# A nanobody on a helix, a strand and two loops

Let's start with the surface the binder covers. The target is an NAD(P)-binding domain-containing protein from Bacilli, and the patch that matters combines a helix, some greasy strand residues and the loops beside them. These structures and verdicts on binding all come out of computation; nobody has measured them.

Target sequence: MKLAILAANGQIARIVENRILNEDQFKDVELTLMLRNSNRLSDLADNPRVTIIEGDLNNPADVEKAVKGQDMVFNAVIDHDDAGHNRPTHNIIDAMKKDGVNRLVLTNLLGIYDEVPGEFGKWNRDTCFGGTVTDDNAAVMSDKLAAESGLDYTTLRLPWLNDRNEVKYTITHKDDEFVGVSGSRQSIADVVLKIVADPTFGSNDSLGIADPNTQGSNRPVY

The binder is a nanobody, a single antibody domain that makes contact mainly through three loops, CDR1, CDR2 and CDR3. Numbering here is simply sequential along each chain, not an antibody scheme.

Starting binder: QVQLVESGGGLVQPGGSLRLSCAASGITYGEPTWGWYRQAPGKQRELVARSFPSGKTDYADSVKGRFTISRDNDKSTVYLQMNSLKPEDTAVYYCNIELINLGEMSLDESWGQGTQVTVSS

A model of the two together, with the target as the first chain:
Amino acid sequence: MKLAILAANGQIARIVENRILNEDQFKDVELTLMLRNSNRLSDLADNPRVTIIEGDLNNPADVEKAVKGQDMVFNAVIDHDDAGHNRPTHNIIDAMKKDGVNRLVLTNLLGIYDEVPGEFGKWNRDTCFGGTVTDDNAAVMSDKLAAESGLDYTTLRLPWLNDRNEVKYTITHKDDEFVGVSGSRQSIADVVLKIVADPTFGSNDSLGIADPNTQGSNRPVY
Amino acid sequence: QVQLVESGGGLVQPGGSLRLSCAASGITYGEPTWGWYRQAPGKQRELVARSFPSGKTDYADSVKGRFTISRDNDKSTVYLQMNSLKPEDTAVYYCNIELINLGEMSLDESWGQGTQVTVSS
């Protein structure tokens, strides 16, 4: 299986890469890692299962180099720049359609459907969306573009992240209330790896991911 | 590391006004959400006012219409204008900053040392 990881030096991406390269269940997975300033991944440069591509998500040609010939594409960074007109999301989708690559995993955040309840939900809406969740928000639009692309997509709706040394989460779906407020970066990486191990997991779905024991907090849990 | 310095506290008579200031240094990323909190002796710290990067503001019910939070992004400073002060507003007032990185879904929080406001005749 050939997996492209975009924004490949992100903290979650590095956990995914480490587990793929060190666990027997993933021994047949080959990685194409695209990032800016690719020297940051020089520790992986000599691994025969790793191809490193210097590139920018805002450059369509760079994205196509990373996407071409892949079985799955994971973008590890949220497209949240409202002024950017969703260039990263468009470039990824356009390259995948052009090159016949169908399985897409996109990183996003909790609350893009106004699905986070209670006082924490109000704080999250004010913090992430300026008070109202609309299609003018780049993260909201990134999910909509993925869902309407015709690709076999998964949106990962991240909680507020922490670095707790644990894998602990529950998954909610598009029409569910979001459960929890926070989760470890290892927990998010575990969901990505479940999709890598079984590409039907999260197929054409939006997955809310958080530690259910954080439900009821009015603030992120660190 | 972000550091916060509050000023503008003091003694004032009921019905009077004060303006608190909080200046931040060391902001290297993100857009700040500013908060003012207060803690009276023997009580829990409570939110007074919050200012989001969007310009949205929140107020505790007990201060609505009397207090106004405002910010000067160029000076990395938040203000709390307190009018029609009452003895129950007597507390140590703390400023708070939350720096949000939406690309990584992370938040860094810092607190000031506090400034005393005393409302008495």

On the target's helix, W123, D126, T127 and C128 offer an aromatic ring, an acid and two small side chains. Next door, strand residues L109, L158, W160 and L161 form a nonpolar floor. H80 sits in a loop to one side, and R219 brings positive charge in another.

In the starting model, the binder's CDR2 lies over the helix. F52 packs against D126 and T127, while K56 pairs its charge with D126 but sits close to the target's K122, also positive. CDR3 does the rest: M105 reaches the nonpolar floor, I100 sits on T127 and W160, L102 touches H80 and C128, and E98 forms a salt bridge with R219.

## CDR3 beside the loops and the helix

Our first variant carries two CDR3 swaps, E98L+G103R. Its affinity for the target is estimated to be higher than that of the starting design. At 98, the salt bridge to the target's R219 goes, and the new leucine only grazes W123. At 103, glycine had offered a backbone hydrogen bond to H80; arginine now packs against V77 and H80 and forms a salt bridge with D81, though the target's R36, another positive charge, is nearby. The binder's L107 also picks up P220 and Y222. The new charge pairing at 103 may help, but the swaps came together, so neither can claim the credit. Both are carried forward.

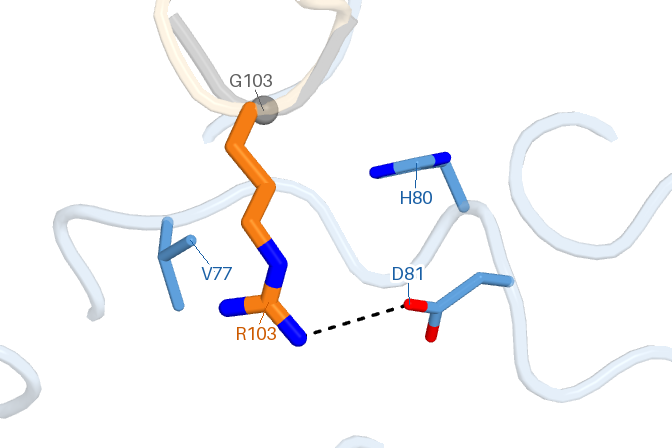
G103R in close-up, with the old side chain in gray, the new one in orange and target residues V77, H80 and D81 in blue. Throughout, dashed lines are the polar contacts of just the one model drawn; the description keeps to bonds found in a majority of the models.

The next variant is S54R+L98F, one swap in CDR2 and one in CDR3. Binding-wise, it is predicted to be impaired relative to the best design so far. S54 was only brushing G130 on the target, and arginine there does little more, adding a light touch to C128. At 98, phenylalanine trades leucine's slight contact with W123 for an equally slight one with R219. Elsewhere, L102 gains W160 but loses H80, and R103 loses its salt bridge with D81. One plausible reading is that two larger side chains bring bulk without firm new contacts, but the pair can't be separated. The best design stays as it was.

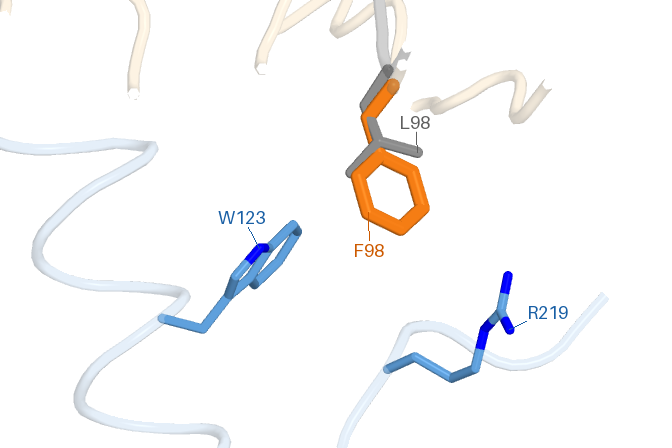
L98F in close-up, with target residues W123 and R219.

Now a single CDR3 swap, L102E. When it is applied, contact with the target should weaken, according to the prediction. Leucine at 102 had been resting on H80 and C128. Glutamate still packs on H80, and its backbone makes a hydrogen bond there, but the C128 contact is gone. R103 also loses D81, and L107 loses P220. The likely reason is polarity: an acid is a poor replacement for a nonpolar side chain in a contact built on packing. L102 stays in the best design.

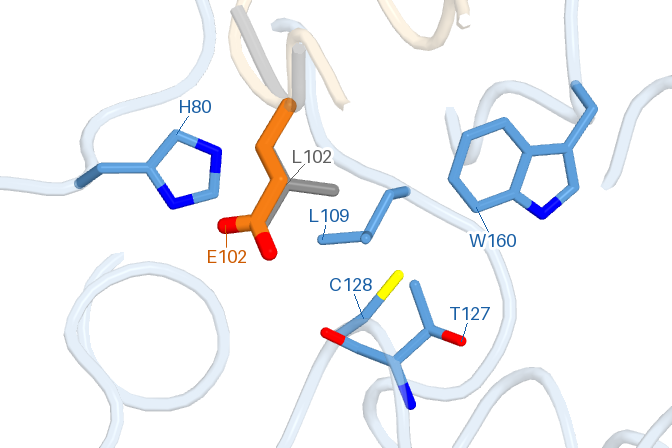
L102E in close-up, with target residues H80, L109, T127, C128 and W160.

## CDR2 and CDR3 across the helix

The next variant pairs a CDR2 swap with a CDR3 swap: F52I+I100Y. Once both are in the sequence, affinity is predicted to be far lower than for the best design so far. F52 had been packing on W123 and D126; isoleucine keeps D126 and loses W123. Y100, meanwhile, holds on to I100's partners, T127 and W160, and adds W123. So the contact list shows a loss at one position and a gain at the other. Losing the aromatic ring at 52 may be costly, but I100Y could equally be to blame. Neither swap is carried forward.

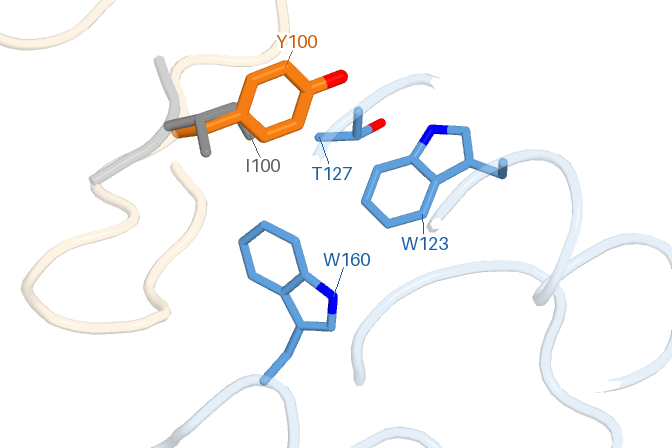
I100Y in close-up, with target residues W123, T127 and W160.

Staying in CDR2, we come to K56L. It is through this swap that the binder is modified, and its predicted affinity for the target rises above that of the best design so far. The lysine had a salt bridge with D126, but it also sat close to K122, like charge facing like charge. Leucine gives up the salt bridge, still packs on D126 and adds G130. There are losses elsewhere: D58 no longer pairs with K122, nor R103 with D81. The prediction improves all the same, perhaps because removing the lysine also removes its clash of charge with K122. K56L joins the best design.

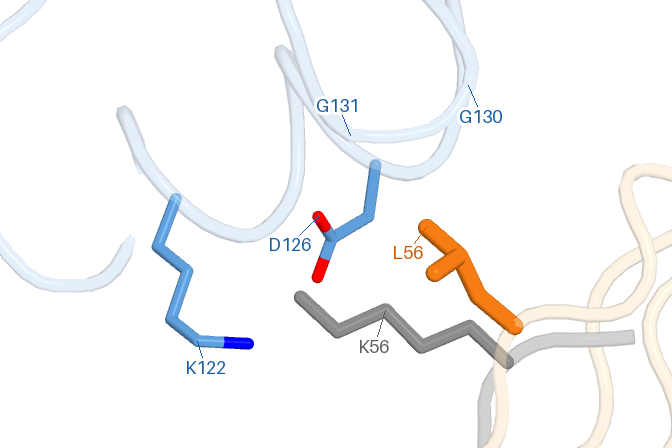
K56L in close-up, with target residues K122, D126, G130 and G131.

## CDR3 over the strands

Next to M105 sits S106, and here the swap is S106I. This variant of the binder is predicted to lose affinity compared with the best design so far. Serine was making only light contact with W160 and R185; isoleucine touches R185 alone, just as lightly. The larger changes are in its neighbors. M105 loses its backbone-to-backbone hydrogen bond with L161, and L107 loses P220, although R103 gains a backbone pairing with I78. A bulkier side chain at 106 may be disturbing the residues around it. S106 is retained.

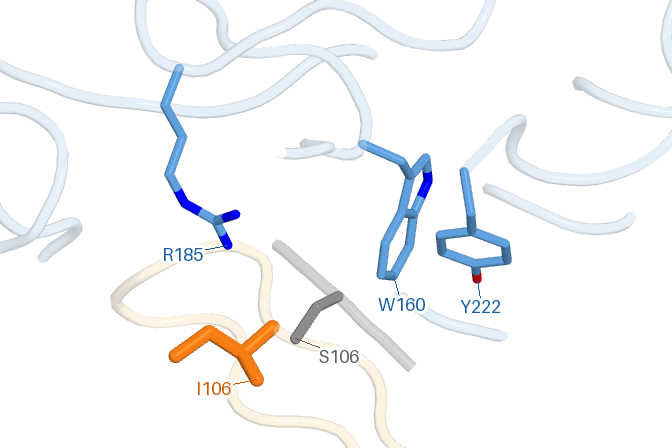
S106I in close-up, with target residues W160, R185 and Y222.

Another pair spans both loops: F52P+L102W. The variant's affinity for the target is estimated to be far lower than that of the best design so far. Proline at 52 has no steady contact with the target, where phenylalanine had packed on D126 and T127. Tryptophan at 102 keeps leucine's partners, H80 and C128. R50 gains a hydrogen bond to T127, and D58 a salt bridge with K122, yet neither rescues the prediction. The lost packing at 52 is the obvious suspect, but with two swaps in play it remains only a suspect. The best design is unchanged.

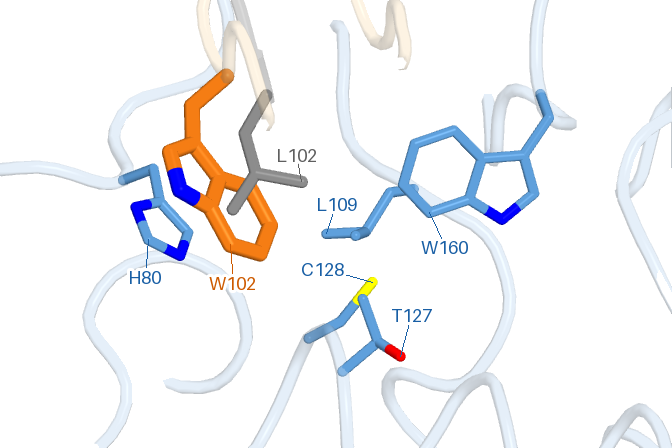
L102W in close-up, with target residues H80, L109, T127, C128 and W160.

Back at 56 in CDR2, the swap is now L56V. Binding-wise, this variant is predicted to be about the same as the best design so far. Leucine packs on D126 and G130; valine, a shorter nonpolar side chain, makes only passing contact with those two and with G131. The lighter touch seems to cost little, perhaps because valine is still nonpolar and uncharged. With no clear gain, L56 stays.

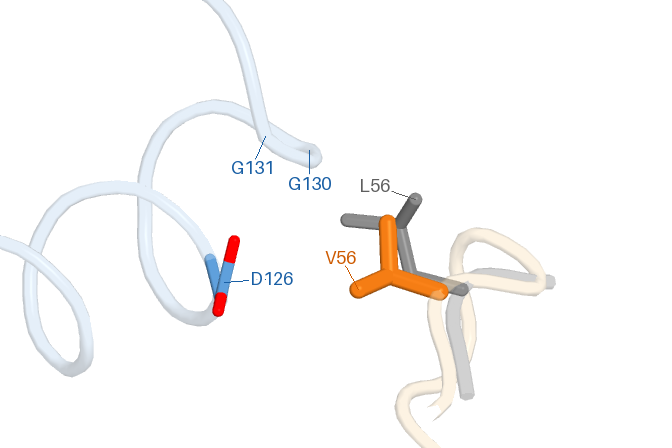
L56V in close-up, with target residues D126, G130 and G131.

At 98 in CDR3, we try L98G. When it is applied, contact with the target should weaken, the model suggests. Leucine's touch on W123 was already faint, and glycine, with no side chain to offer, leaves no steady contact at all. D58 regains its salt bridge with K122, but that doesn't offset the predicted loss. Even a slight nonpolar contact may be worth having here. L98 stays in the best design.

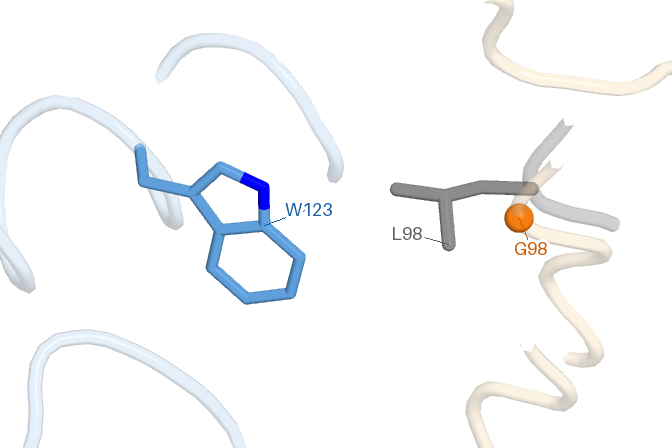
L98G in close-up, with target residue W123.

Position 106 returns with an aromatic swap, S106Y. Once it is in the sequence, affinity is predicted to be lower than for the best design so far. The tyrosine packs on Y222, a firmer contact than serine's light touches on W160 and R185. On contacts alone we might expect a gain, so the list doesn't explain this result. S106 remains.

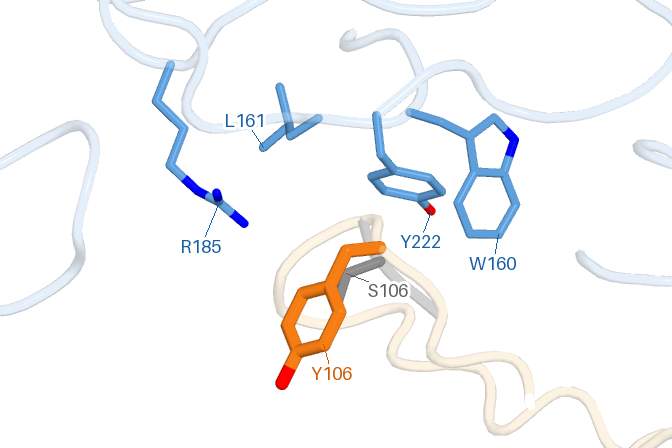
S106Y in close-up, with target residues W160, L161, R185 and Y222.

## CDR1, CDR2 and CDR3 around W123

CDR1 enters the discussion with T33L. It is through this swap that the binder is modified, and its predicted affinity for the target rises above that of the best design so far. Threonine at 33 had no steady contact with the target. Leucine packs on W123, and L102 in CDR3 now reaches W160 as well. The simple inference is that a nonpolar side chain suits the aromatic face of W123 better than a small polar one. T33L is carried forward.

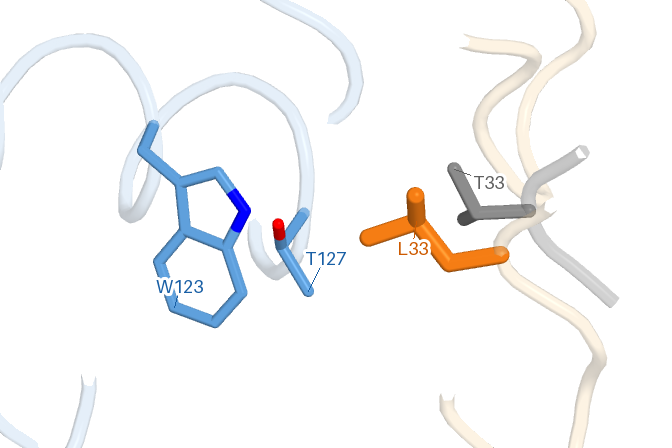
T33L in close-up, with target residues W123 and T127.

With L33 in place, CDR2 takes the swap L56D. This variant of the binder is predicted to lose affinity relative to the best design so far. Aspartate forms a salt bridge with K122, but it sits close to D126, acid beside acid. S54 gains hydrogen bonding and packing with D126, while F52 loses T127 and L107 loses W160. As with the original lysine, one favorable charge pair comes with an unfavorable neighbor, which may be why charge doesn't pay here. L56 is kept.

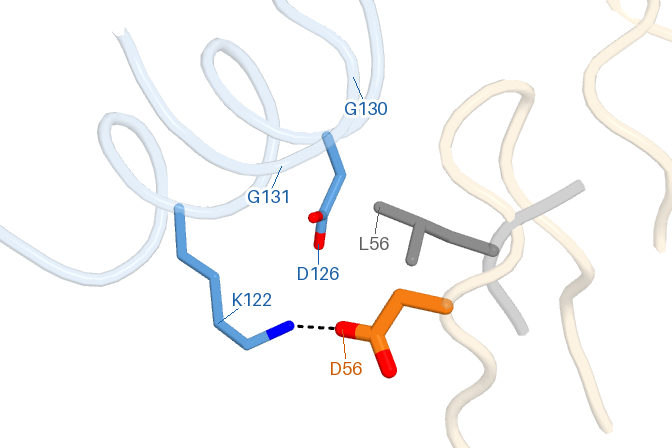
L56D in close-up, with target residues K122, D126, G130 and G131.

Same position, uncharged this time: L56M. The variant's affinity for the target is estimated to be lower than that of the best design so far. Methionine keeps leucine's packing on D126 and G130 and adds G131. It is nonpolar and makes more contact, so nothing in the contacts accounts for the drop. L56 holds its place.

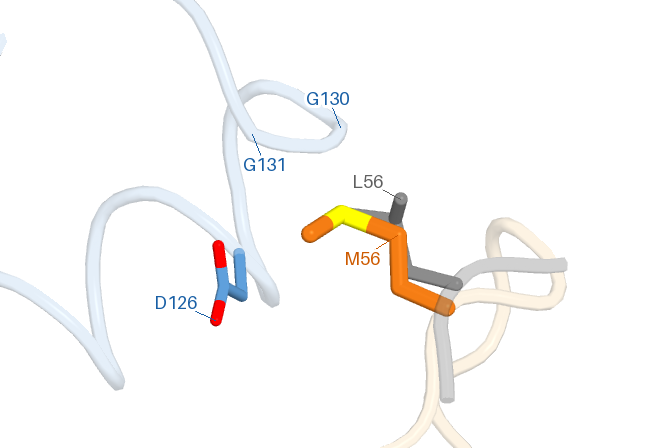
L56M in close-up, with target residues D126, G130 and G131.

At 106 in CDR3, the swap is S106M. Binding-wise, the variant is predicted to be about the same as the best design so far. Methionine brushes W160 and R185, as serine did, and also Q11. Around it, L33 gains T127, R103 gains a backbone pairing with I78, and E109 gains a hydrogen bond to Y222, while I100 loses T127. These gains and losses may roughly cancel. S106 stays.

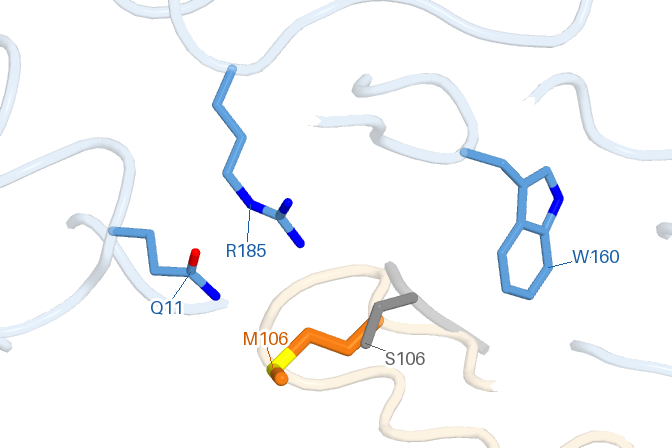
S106M in close-up, with target residues Q11, W160 and R185.

## The whole interface

The overall best design therefore carries E98L, G103R, K56L and T33L, and is predicted to bind far better than the starting binder.

Best binder: QVQLVESGGGLVQPGGSLRLSCAASGITYGEPLWGWYRQAPGKQRELVARSFPSGLTDYADSVKGRFTISRDNDKSTVYLQMNSLKPEDTAVYYCNILLINLREMSLDESWGQGTQVTVSS

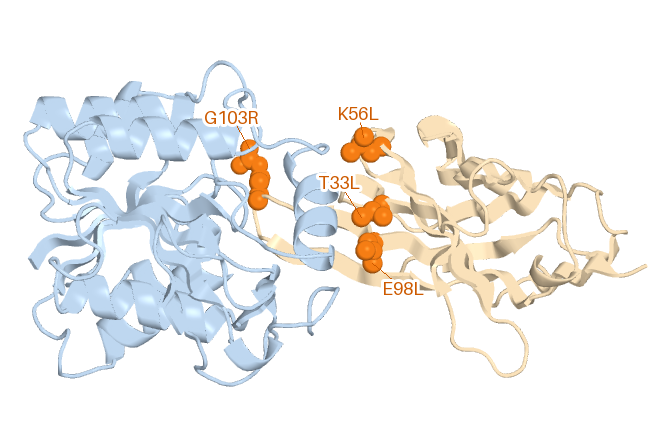
The whole complex, with the target in pale blue, the binder in pale orange and the side chains that differ from the start as orange spheres.

So what does this target want from a binder? The predictions favor a nonpolar surface against the helix and strands, with charge placed selectively at the edge.

In CDR1, they favor leucine over threonine at 33, facing W123. In CDR2, F52 covers W123, D126 and T127; both variants that replaced it fared far worse, though each carried a second swap. At 56, leucine is favored over lysine and aspartate, so avoid charge between K122 and D126. Valine looks equivalent, but methionine doesn't, so being nonpolar isn't enough.

In CDR3, M105 fills the nonpolar floor of L109, L158, W160 and L161, with I100 and L107 packing alongside. None of the three was tested alone. At 102, keep leucine rather than glutamate; tryptophan remains unresolved. At 98, leucine is favored over glycine, while phenylalanine was tried only in a pair. At 106, serine is sufficient: isoleucine and tyrosine look worse, and methionine no better.

Finally, R103 pairs with D81 and E109 with R219 in the best model. Both fit the charges they face, but R103 arrived alongside L98 and E109 was never varied, so treat them as reasonable choices, not proven ones.